A phenylalanine flanked by leucine and isoleucine forms a greasy patch on the large polyvalent protein-associated domain-containing protein from Ruminococcus, with lysines and arginines around it. This is the target site for a 79-residue minibinder. All structures and binding outcomes here are computed, not measured in a laboratory.

Target sequence: MLHRDHSREKYYGGGVDKNEKYGIMNVGSEAMYRKARAGYIEPMPKKQLHKIEKAFKAQGGLIQYGEETDAYLKSKNAEAITYNDKTILLKQNPGRASVFEELIHATQYRNGENDGSYVLRLNCEIEAQKKLLRNNKAYKLTEAEVEQTKIALQQYESELKAYNEKGGD

Starting binder: EEEEDIEDLLQPLWARVVLSDDDDDDDDDVSVVFRALSPPYYGDADGEDLFERLRDLFSDLDEEDWRRIRAFLLRRRRR

Predicted starting complex, target first:
Amino acid sequence: MLHRDHSREKYYGGGVDKNEKYGIMNVGSEAMYRKARAGYIEPMPKKQLHKIEKAFKAQGGLIQYGEETDAYLKSKNAEAITYNDKTILLKQNPGRASVFEELIHATQYRNGENDGSYVLRLNCEIEAQKKLLRNNKAYKLTEAEVEQTKIALQQYESELKAYNEKGGD
Amino acid sequence: EEEEDIEDLLQPLWARVVLSDDDDDDDDDVSVVFRALSPPYYGDADGEDLFERLRDLFSDLDEEDWRRIRAFLLRRRRR
């Protein structure tokens, strides 16, 4: 029985914060996310973001943003997070890379590619960065976003290598 | 391997639709391509219907690309 479904660890009995919106987010790094990095990122135009939000909502999803979401994301050193196949948190005025990465994560959840294990989550993060880079021109990623994505990919690949060197399967 | 090739073909198309500056009523277009990228769930996404809608949206793919897309959508036909 392999798995890491002991996700109850760390929640403190009375964790009655933001209710069902994203209460599960407080149980550590089970969610997939885009790490916050320094530097200016050109925001996705609001009209384009609205199209995406409408399409995601039509499939039962929710994209949440606002001042409270910004504060939460900052506390997680993230610029965006995906909880599951239907829930995405974004900073206000997000860049295209943030939006598209979290949509890739939502699809990965829907496809069953991430079961919560460290290795599958890491593989999903690696694959998401690779997809962003392969399609960077179609996604209209800025040079800064491409560079940040390369850095993230290198970091995830190093984590996987380190895991494998410890006798990971 | 074939699924990976098709995603590389479909993702740019989806990006073109969502990143368009067009104010037209193209929310359905975004949904069509998004469904093509997703696995069939509630799954009665009719592969032929989805293929025809994609073909209506994009005129710049060659026939081999369309053949690959059609085969992919029909192979994934669900439920």
């Amino acid at each position: 029985m392999l798995h890491r479904d002991h996700s109850r660890e760390k929640y403190y009995g009375g964790g009655v914060d933001k209710n069902e919106k994203y209460g599960i987010m407080n149980v550590g790094s089970e969610a997939m996310y885009r790490k916050a990095r320094a530097g200016y990122i050109e925001p996705m135009p609001k009209k384009q973001l609205h199209k995406i939000e409408k399409a995601f909502k039509a499939q039962g999803g929710l994209i949440q943003y606002g001042e409270e979401t910004d504060a939460y994301l900052k506390s997680k050193n993230a610029e965006a997070i995906t909880y599951n196949d239907k829930t995405i948190l974004l900073k206000q005025n997000p860049g295209r890379a943030s939006v598209f990465e979290e949509l890739i994560h939502a699809t990965q959840y829907r496809n069953g590619e991430n079961d919560g294990s460290y290795v599958l989550r890491l593989n999903c993060e690696i694959e998401a960065q690779k997809k962003l880079l392969r399609n960077n021109k179609a996604y209209k990623l800025t040079e800064a976003e491409v560079e940040q994505t390369k850095i993230a990919l290198q970091q995830y690949e190093s984590e996987l290598k380190a895991y494998n060197e410890k006798g990971g399967d | 391997e074939e699924e990976e090739d098709i995603e590389d073909l479909l993702q740019p198309l989806w990006a073109r639709v969502v990143l368009s500056d067009d104010d037209d009523d193209d929310d359905d277009d975004v949904s069509v391509v998004f469904r093509a990228l997703s696995p069939p769930y509630y799954g009665d996404a009719d592969g032929e219907d989805l293929f025809e809608r994609l073909r209506d949206l994009f005129s710049d793919l060659d026939e081999e690309d369309w053949r690959r897309i059609r085969a992919f959508l029909l192979r994934r036909r669900r439920r």

The binder's first helix lays W14, V18 and L19 on this patch, made of target F100, L103 and I52. Its second helix sets F34 against target F56 and Q59, and pairs aspartates with target K51 and K54. Every substitution below is in the binder.

## Variant 1: positions 12, 15, 20 and 41

Consider P12->R, A15->R, S20->H and Y41->S. Relative to the starting design, predicted affinity is lowered.

Originally, P12 rests on target N135 and A15 on target A138 and Y139, while loop residues S20 and Y41 hydrogen-bond to target K51 and Q59. The variant cannot be placed reliably, but two long, positive arginines plausibly suit this lysine-rich surface poorly.

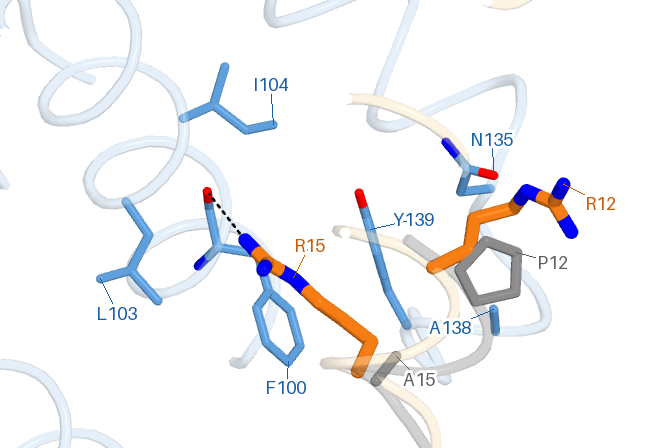
A15->R and P12->R, with old side chains gray, new ones orange, and target residues including N135, A138 and Y139 blue. Dashes in these pictures mark polar contacts in a single prediction; the text follows the consensus of the predictions, so the two can differ.

## Variant 2: positions 17 and 26

With V17->D and D26->K, predicted affinity goes down.

Both original residues engage target K51, V17 through its backbone and D26 through a salt bridge. No dependable complex emerges, so repulsion between the new lysine and K51 is only a possible cause.

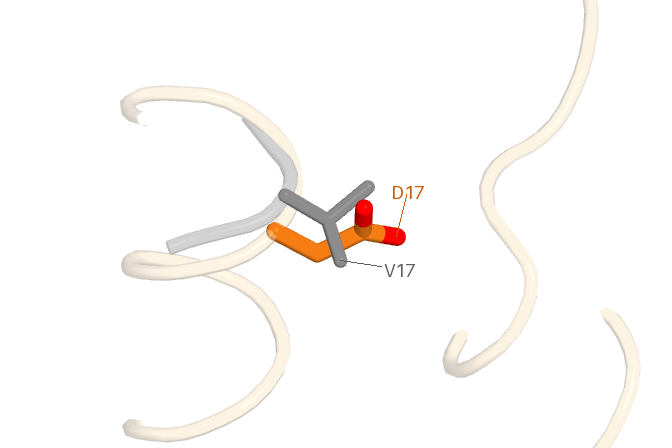
V17->D, with no target residue near enough to be drawn.

## Variant 3: positions 15 and 35

Modelled binding with A15->V and R35->Y worsens.

Beforehand, R35 only grazes target Q59, whereas A15 sits against target A138 and Y139. A branched valine may crowd that spot, though the variant's position on the target is too uncertain to tell.

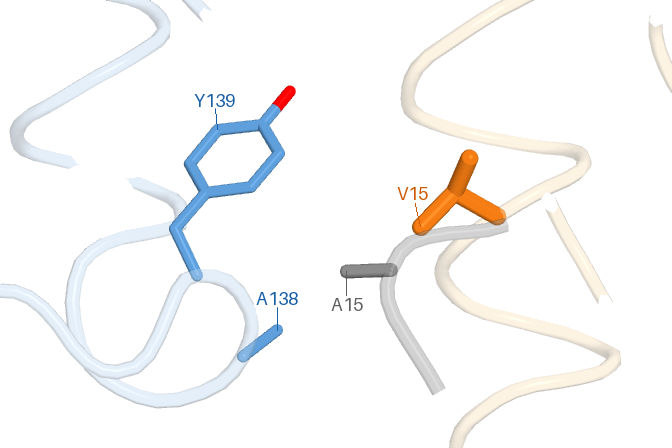
A15->V laid onto the earlier design's pose, beside target A138 and Y139.

## Variant 4: positions 23 and 41

The predicted change in binding for D23->Q and Y41->S is essentially none.

D23 gives up its salt bridge to target K47, and Y41 its contacts with target Q59 and R110, while binder V30 picks up target K51. These two loop side chains appear dispensable. The starting design remains the best so far.

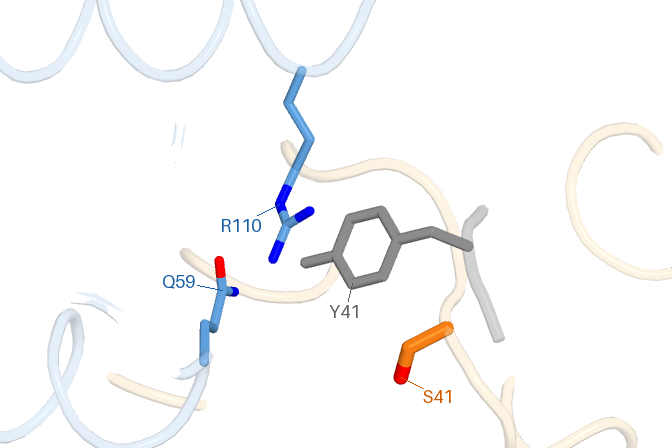
Y41->S beside target Q59 and R110.

## Variant 5: positions 31 and 47

Take S31->I and G47->A. Against the best design so far, computed affinity is raised, and both are carried forward.

In the second helix, S31 hardly reaches the target, but isoleucine settles onto target A55 and A58, whose methyl groups suit a nonpolar partner. Binder position 47 makes no lasting contact either way, although alanine may steady the third helix better than glycine.

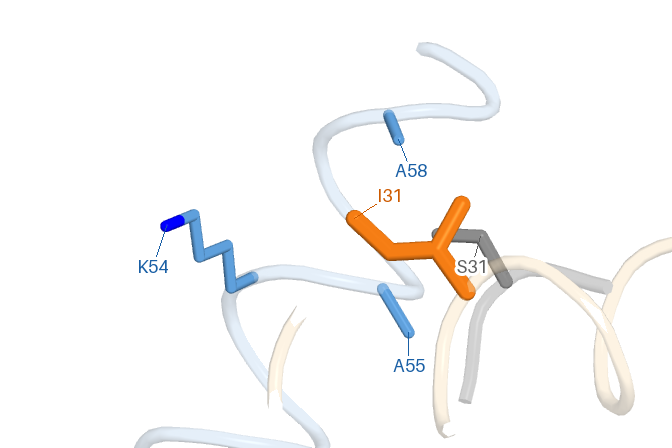
S31->I beside target K54, A55 and A58.

## Variant 6: positions 14 and 18

With W14->F and V18->A, predicted affinity goes sharply up. Both are kept.

F14 still covers target F100 and L103. A18 keeps valine's contact with target I52, adds F100, and makes a backbone hydrogen bond to K51, as does binder V17. The smaller pair may let the first helix seat more closely, though their separate effects are unknown.

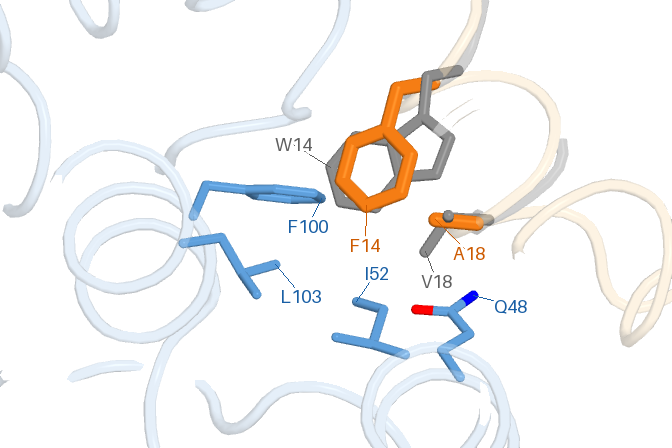
V18->A and W14->F among target Q48, I52, F100 and L103.

## Variant 7: positions 7 and 76

Expected binding with E7->Q and R76->G holds, and neither is kept.

Glutamine trades a salt bridge with target K131 for a hydrogen bond, while removing a negative charge near target E113. Those effects may cancel. In the fourth helix, R76 loses its hydrogen bond to target N111 at no evident net cost.

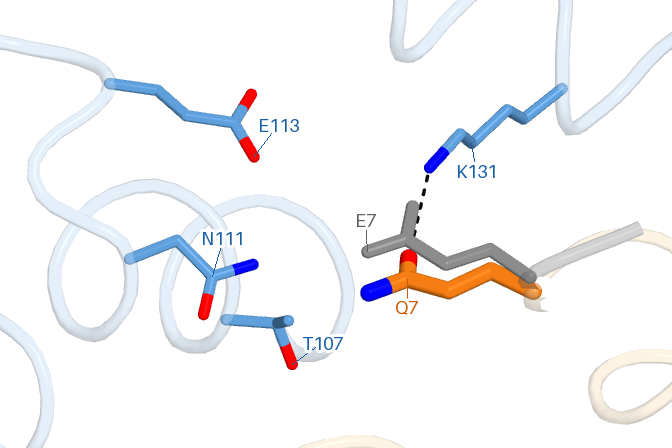
E7->Q near target T107, N111, E113 and K131.

## Variant 8: positions 8, 14, 19 and 27

For D8->T, F14->L, L19->F and D27->E, the computed change in binding is a large decrease.

T8 loses the salt bridge to target R134. L14 leaves target F100 and only brushes L103, suggesting that leucine cannot fill the aromatic ring's place. F19 adds target M44 to its contacts, and E27 preserves the pairing with target K54. The losses at 8 and 14 are likely contributors, but bulk at 19 may also matter.

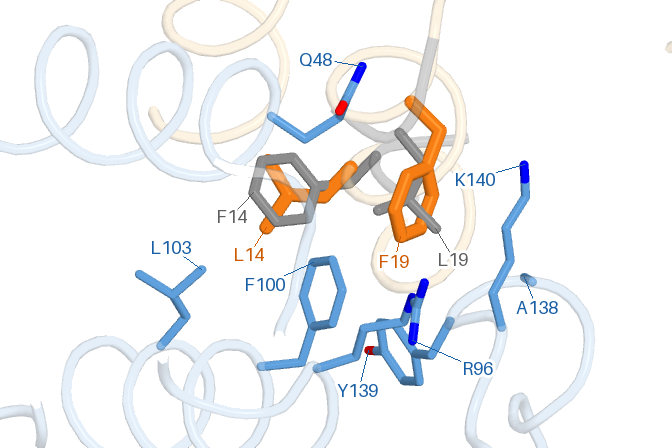
L19->F and F14->L with target residues including R96, F100, L103 and Y139.

## Variant 9: positions 17 and 18

Consider V17->A and A18->L. Compared with the best design so far, predicted affinity is greatly lowered.

Both positions lose their backbone hydrogen bonds to target K51. Leucine touches target Q48, K51, I52 and F100, yet binder L19 loses target R96 and binder V30 loses target A55. A larger side chain can touch more of the target while apparently wedging its neighbors out of place.

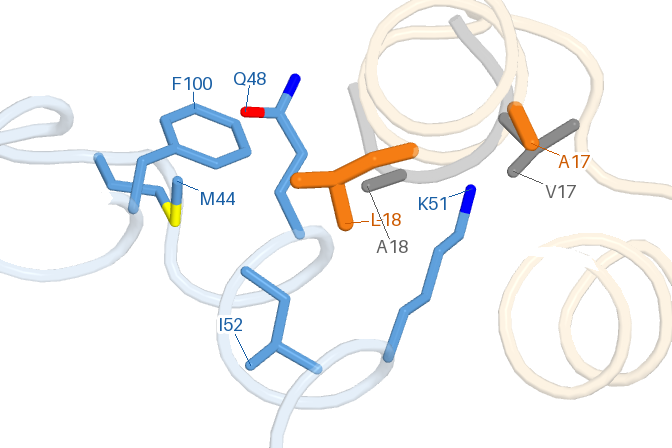
A18->L and V17->A near target M44, Q48, K51, I52 and F100.

## Variant 10: positions 7, 12, 19 and 76

E7->K, P12->K, L19->F and R76->Q send modelled affinity down.

K7 forfeits the salt bridge to target K131, K12 only skims target N135 and A138, and Q76 lets go of target N111. F19 again reaches target M44 as binder A18 loses target F100. Added positive charge and crowding are both plausible causes.

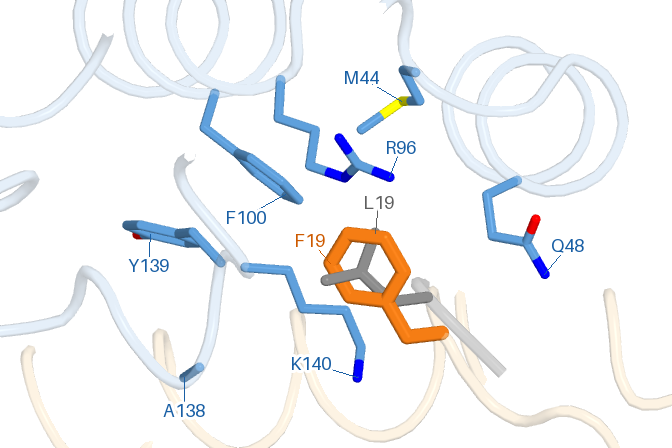
L19->F among target residues including M44, Q48, R96 and F100.

## Variant 11: positions 12, 34, 35 and 77

Predicted binding with P12->T, F34->Y, R35->A and R77->A improves, and all four carry forward.

T12 rests on target A138 instead of N135, and binder E4 and D8 gain polar contacts with target R134 and N135. Y34 retains the ring's contacts with target A55, F56, Q59 and L103. Neither arginine had much contact to lose. Replacing a helical proline may help, as may shedding positive charge.

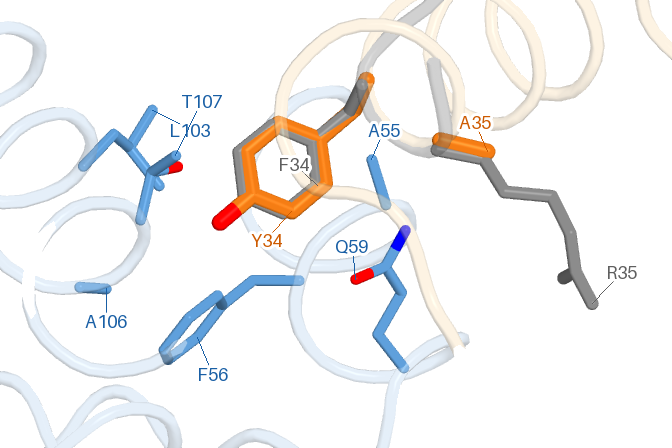
F34->Y and R35->A with target residues including A55, F56, Q59 and L103.

## Variant 12: positions 8 and 11

The expected change in binding for D8->E and Q11->L is an increase, making this the best design so far.

The longer E8 keeps its bonds to target R134 and N135 and also lies against K131. L11 gives up a hydrogen bond to target Y139 but stays against its ring and reaches nonpolar I104. Binder E7 shifts from target K131 to T107 and N111. Either substitution could be responsible.

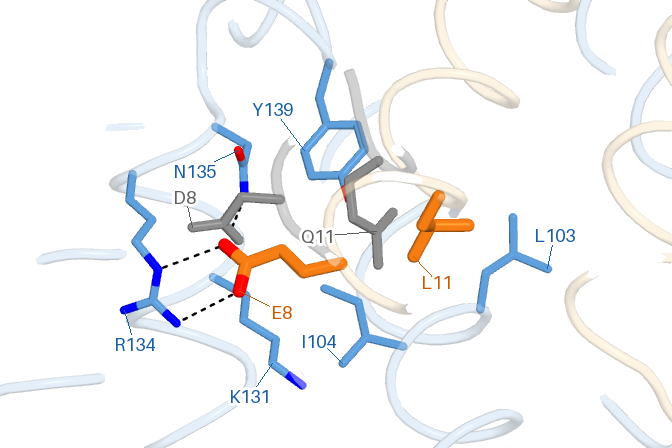
D8->E and Q11->L with target residues including I104, K131, R134 and Y139.

## Variant 13: positions 7 and 38

Take E7->Q and S38->Q. Predicted affinity is neither clearly raised nor lowered, so the design stays unchanged.

Q7 keeps the contacts with target T107 and N111, which need no charge. In the loop, Q38 loses serine's hydrogen bond to target K86 and makes only glancing contacts. Nearby binder residues also release target R110, and the contacts do not explain why this is tolerated.

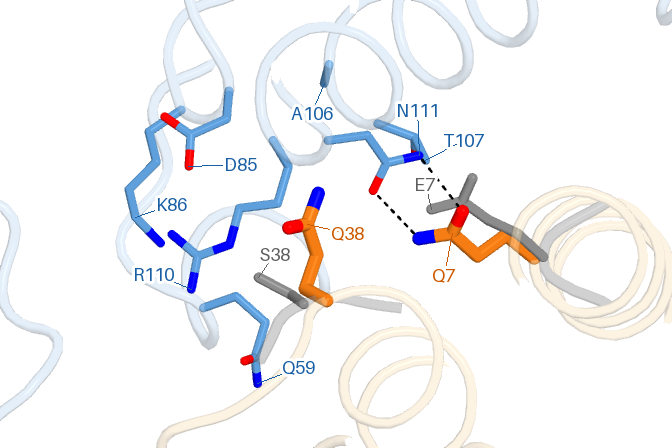
S38->Q and E7->Q with target residues including K86, T107, R110 and N111.

## Variant 14: positions 15 and 38

With A15->L and S38->H, computed affinity goes down.

L15 adds target A138 to alanine's contacts with F100 and Y139. H38 swaps target Q59 and K86 for T107, while binder E7 loses target T107 and N111. Histidine may displace E7, or leucine may lift the helix, which would fit the earlier results with arginine and valine at 15.

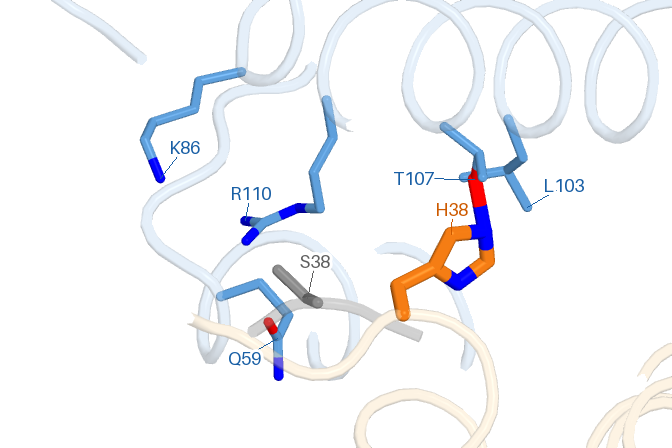
S38->H near target Q59, K86, L103, T107 and R110.

## Variant 15: positions 4 and 11

Modelled binding with E4->A and L11->Q holds, and neither is adopted.

A4 loses the salt bridge to target K131, and Q11 leaves target I104 and Y139. However, Q11 now hydrogen-bonds to K131 and binder E7 pairs with it, possibly compensating. Leucine at 11 therefore seems optional.

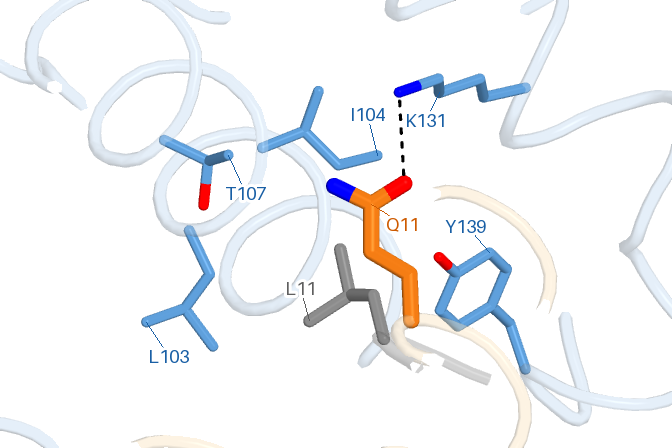
L11->Q near target L103, I104, T107, K131 and Y139.

## Variant 16: positions 26 and 38

For D26->W and S38->N, the predicted change in binding is negligible, and neither is kept.

W26 abandons the salt bridge to target K51 and merely grazes K54, while N38 moves onto target R110. That bridge looks expendable, so its loss alone is unlikely to explain variant 2.

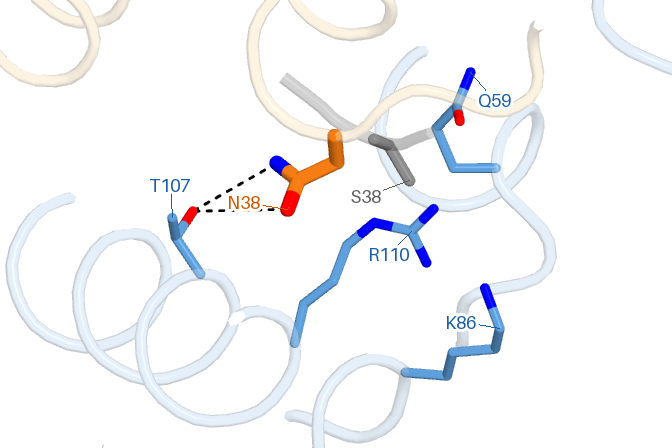
S38->N near target Q59, K86, T107 and R110.

## Variant 17: positions 18, 19, 24 and 34

Consider A18->Y, L19->F, D24->H and Y34->E. Relative to the best design so far, predicted affinity is much lower.

The variant has no trustworthy bound structure, leaving only the old contacts as clues. Rings at 18 and 19 may overfill the space by target I52 and F100. H24 removes the acid paired with target K47, and E34 puts a charge where a ring covered target F56 and L103.

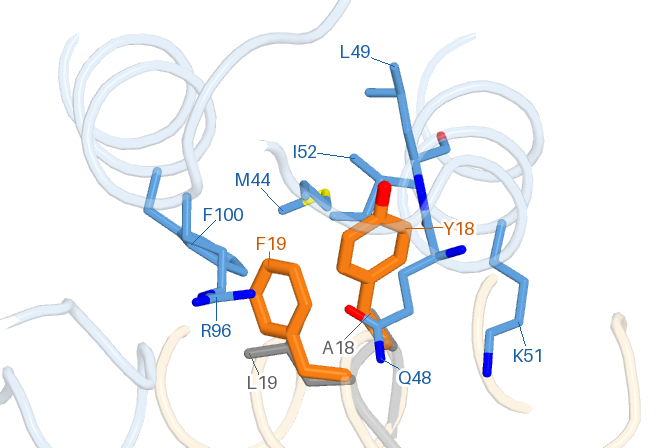
L19->F and A18->Y laid onto the earlier design's pose, with target residues including Q48, K51, I52 and F100.

## What this target wants

The best design overall is variant 12, predicted to bind far better than the start, with a confidently modelled interface. It carries D8->E, Q11->L, P12->T, W14->F, V18->A, S31->I, F34->Y, R35->A, G47->A and R77->A.

Final binder: EEEEDIEELLLTLFARVALSDDDDDDDDDVIVVYAALSPPYYGDADAEDLFERLRDLFSDLDEEDWRRIRAFLLRRARR

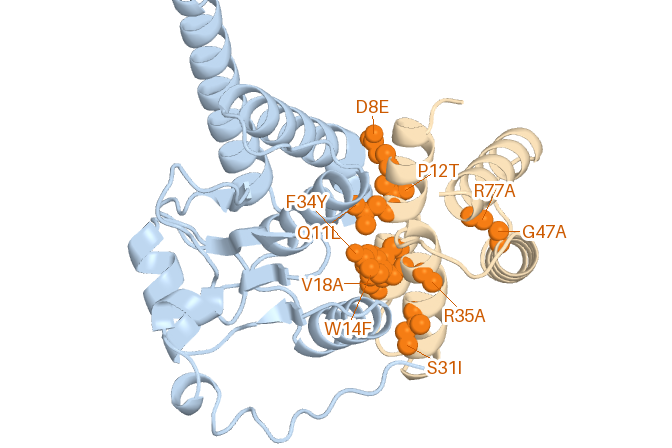
The whole final complex, with the target pale blue, the binder pale orange, and side chains that differ from the start as orange spheres.

Because substitutions came in groups, preferences at single positions are inferences. Around target F100, the predictions favor a close-fitting first helix, with phenylalanine at binder position 14, alanines at 15 and 18, and leucine at 19. The backbone at that end of the helix hydrogen-bonds to target Q48 and K51. On the second helix, they favor a nonpolar side chain at 31 over target A55 and A58, and an aromatic ring at 34 over target F56 and L103.

At the rim, the favored design has acids at binder positions 8 and 27, facing target R134 and K54. Binder positions 4, 7, 11, 23, 26, 38, 41 and 76 tolerate at least some changes. The predictions argue against adding positive charge along the interface, removing the rings at 14 or 34, and adding bulk at 15, 18 or 19.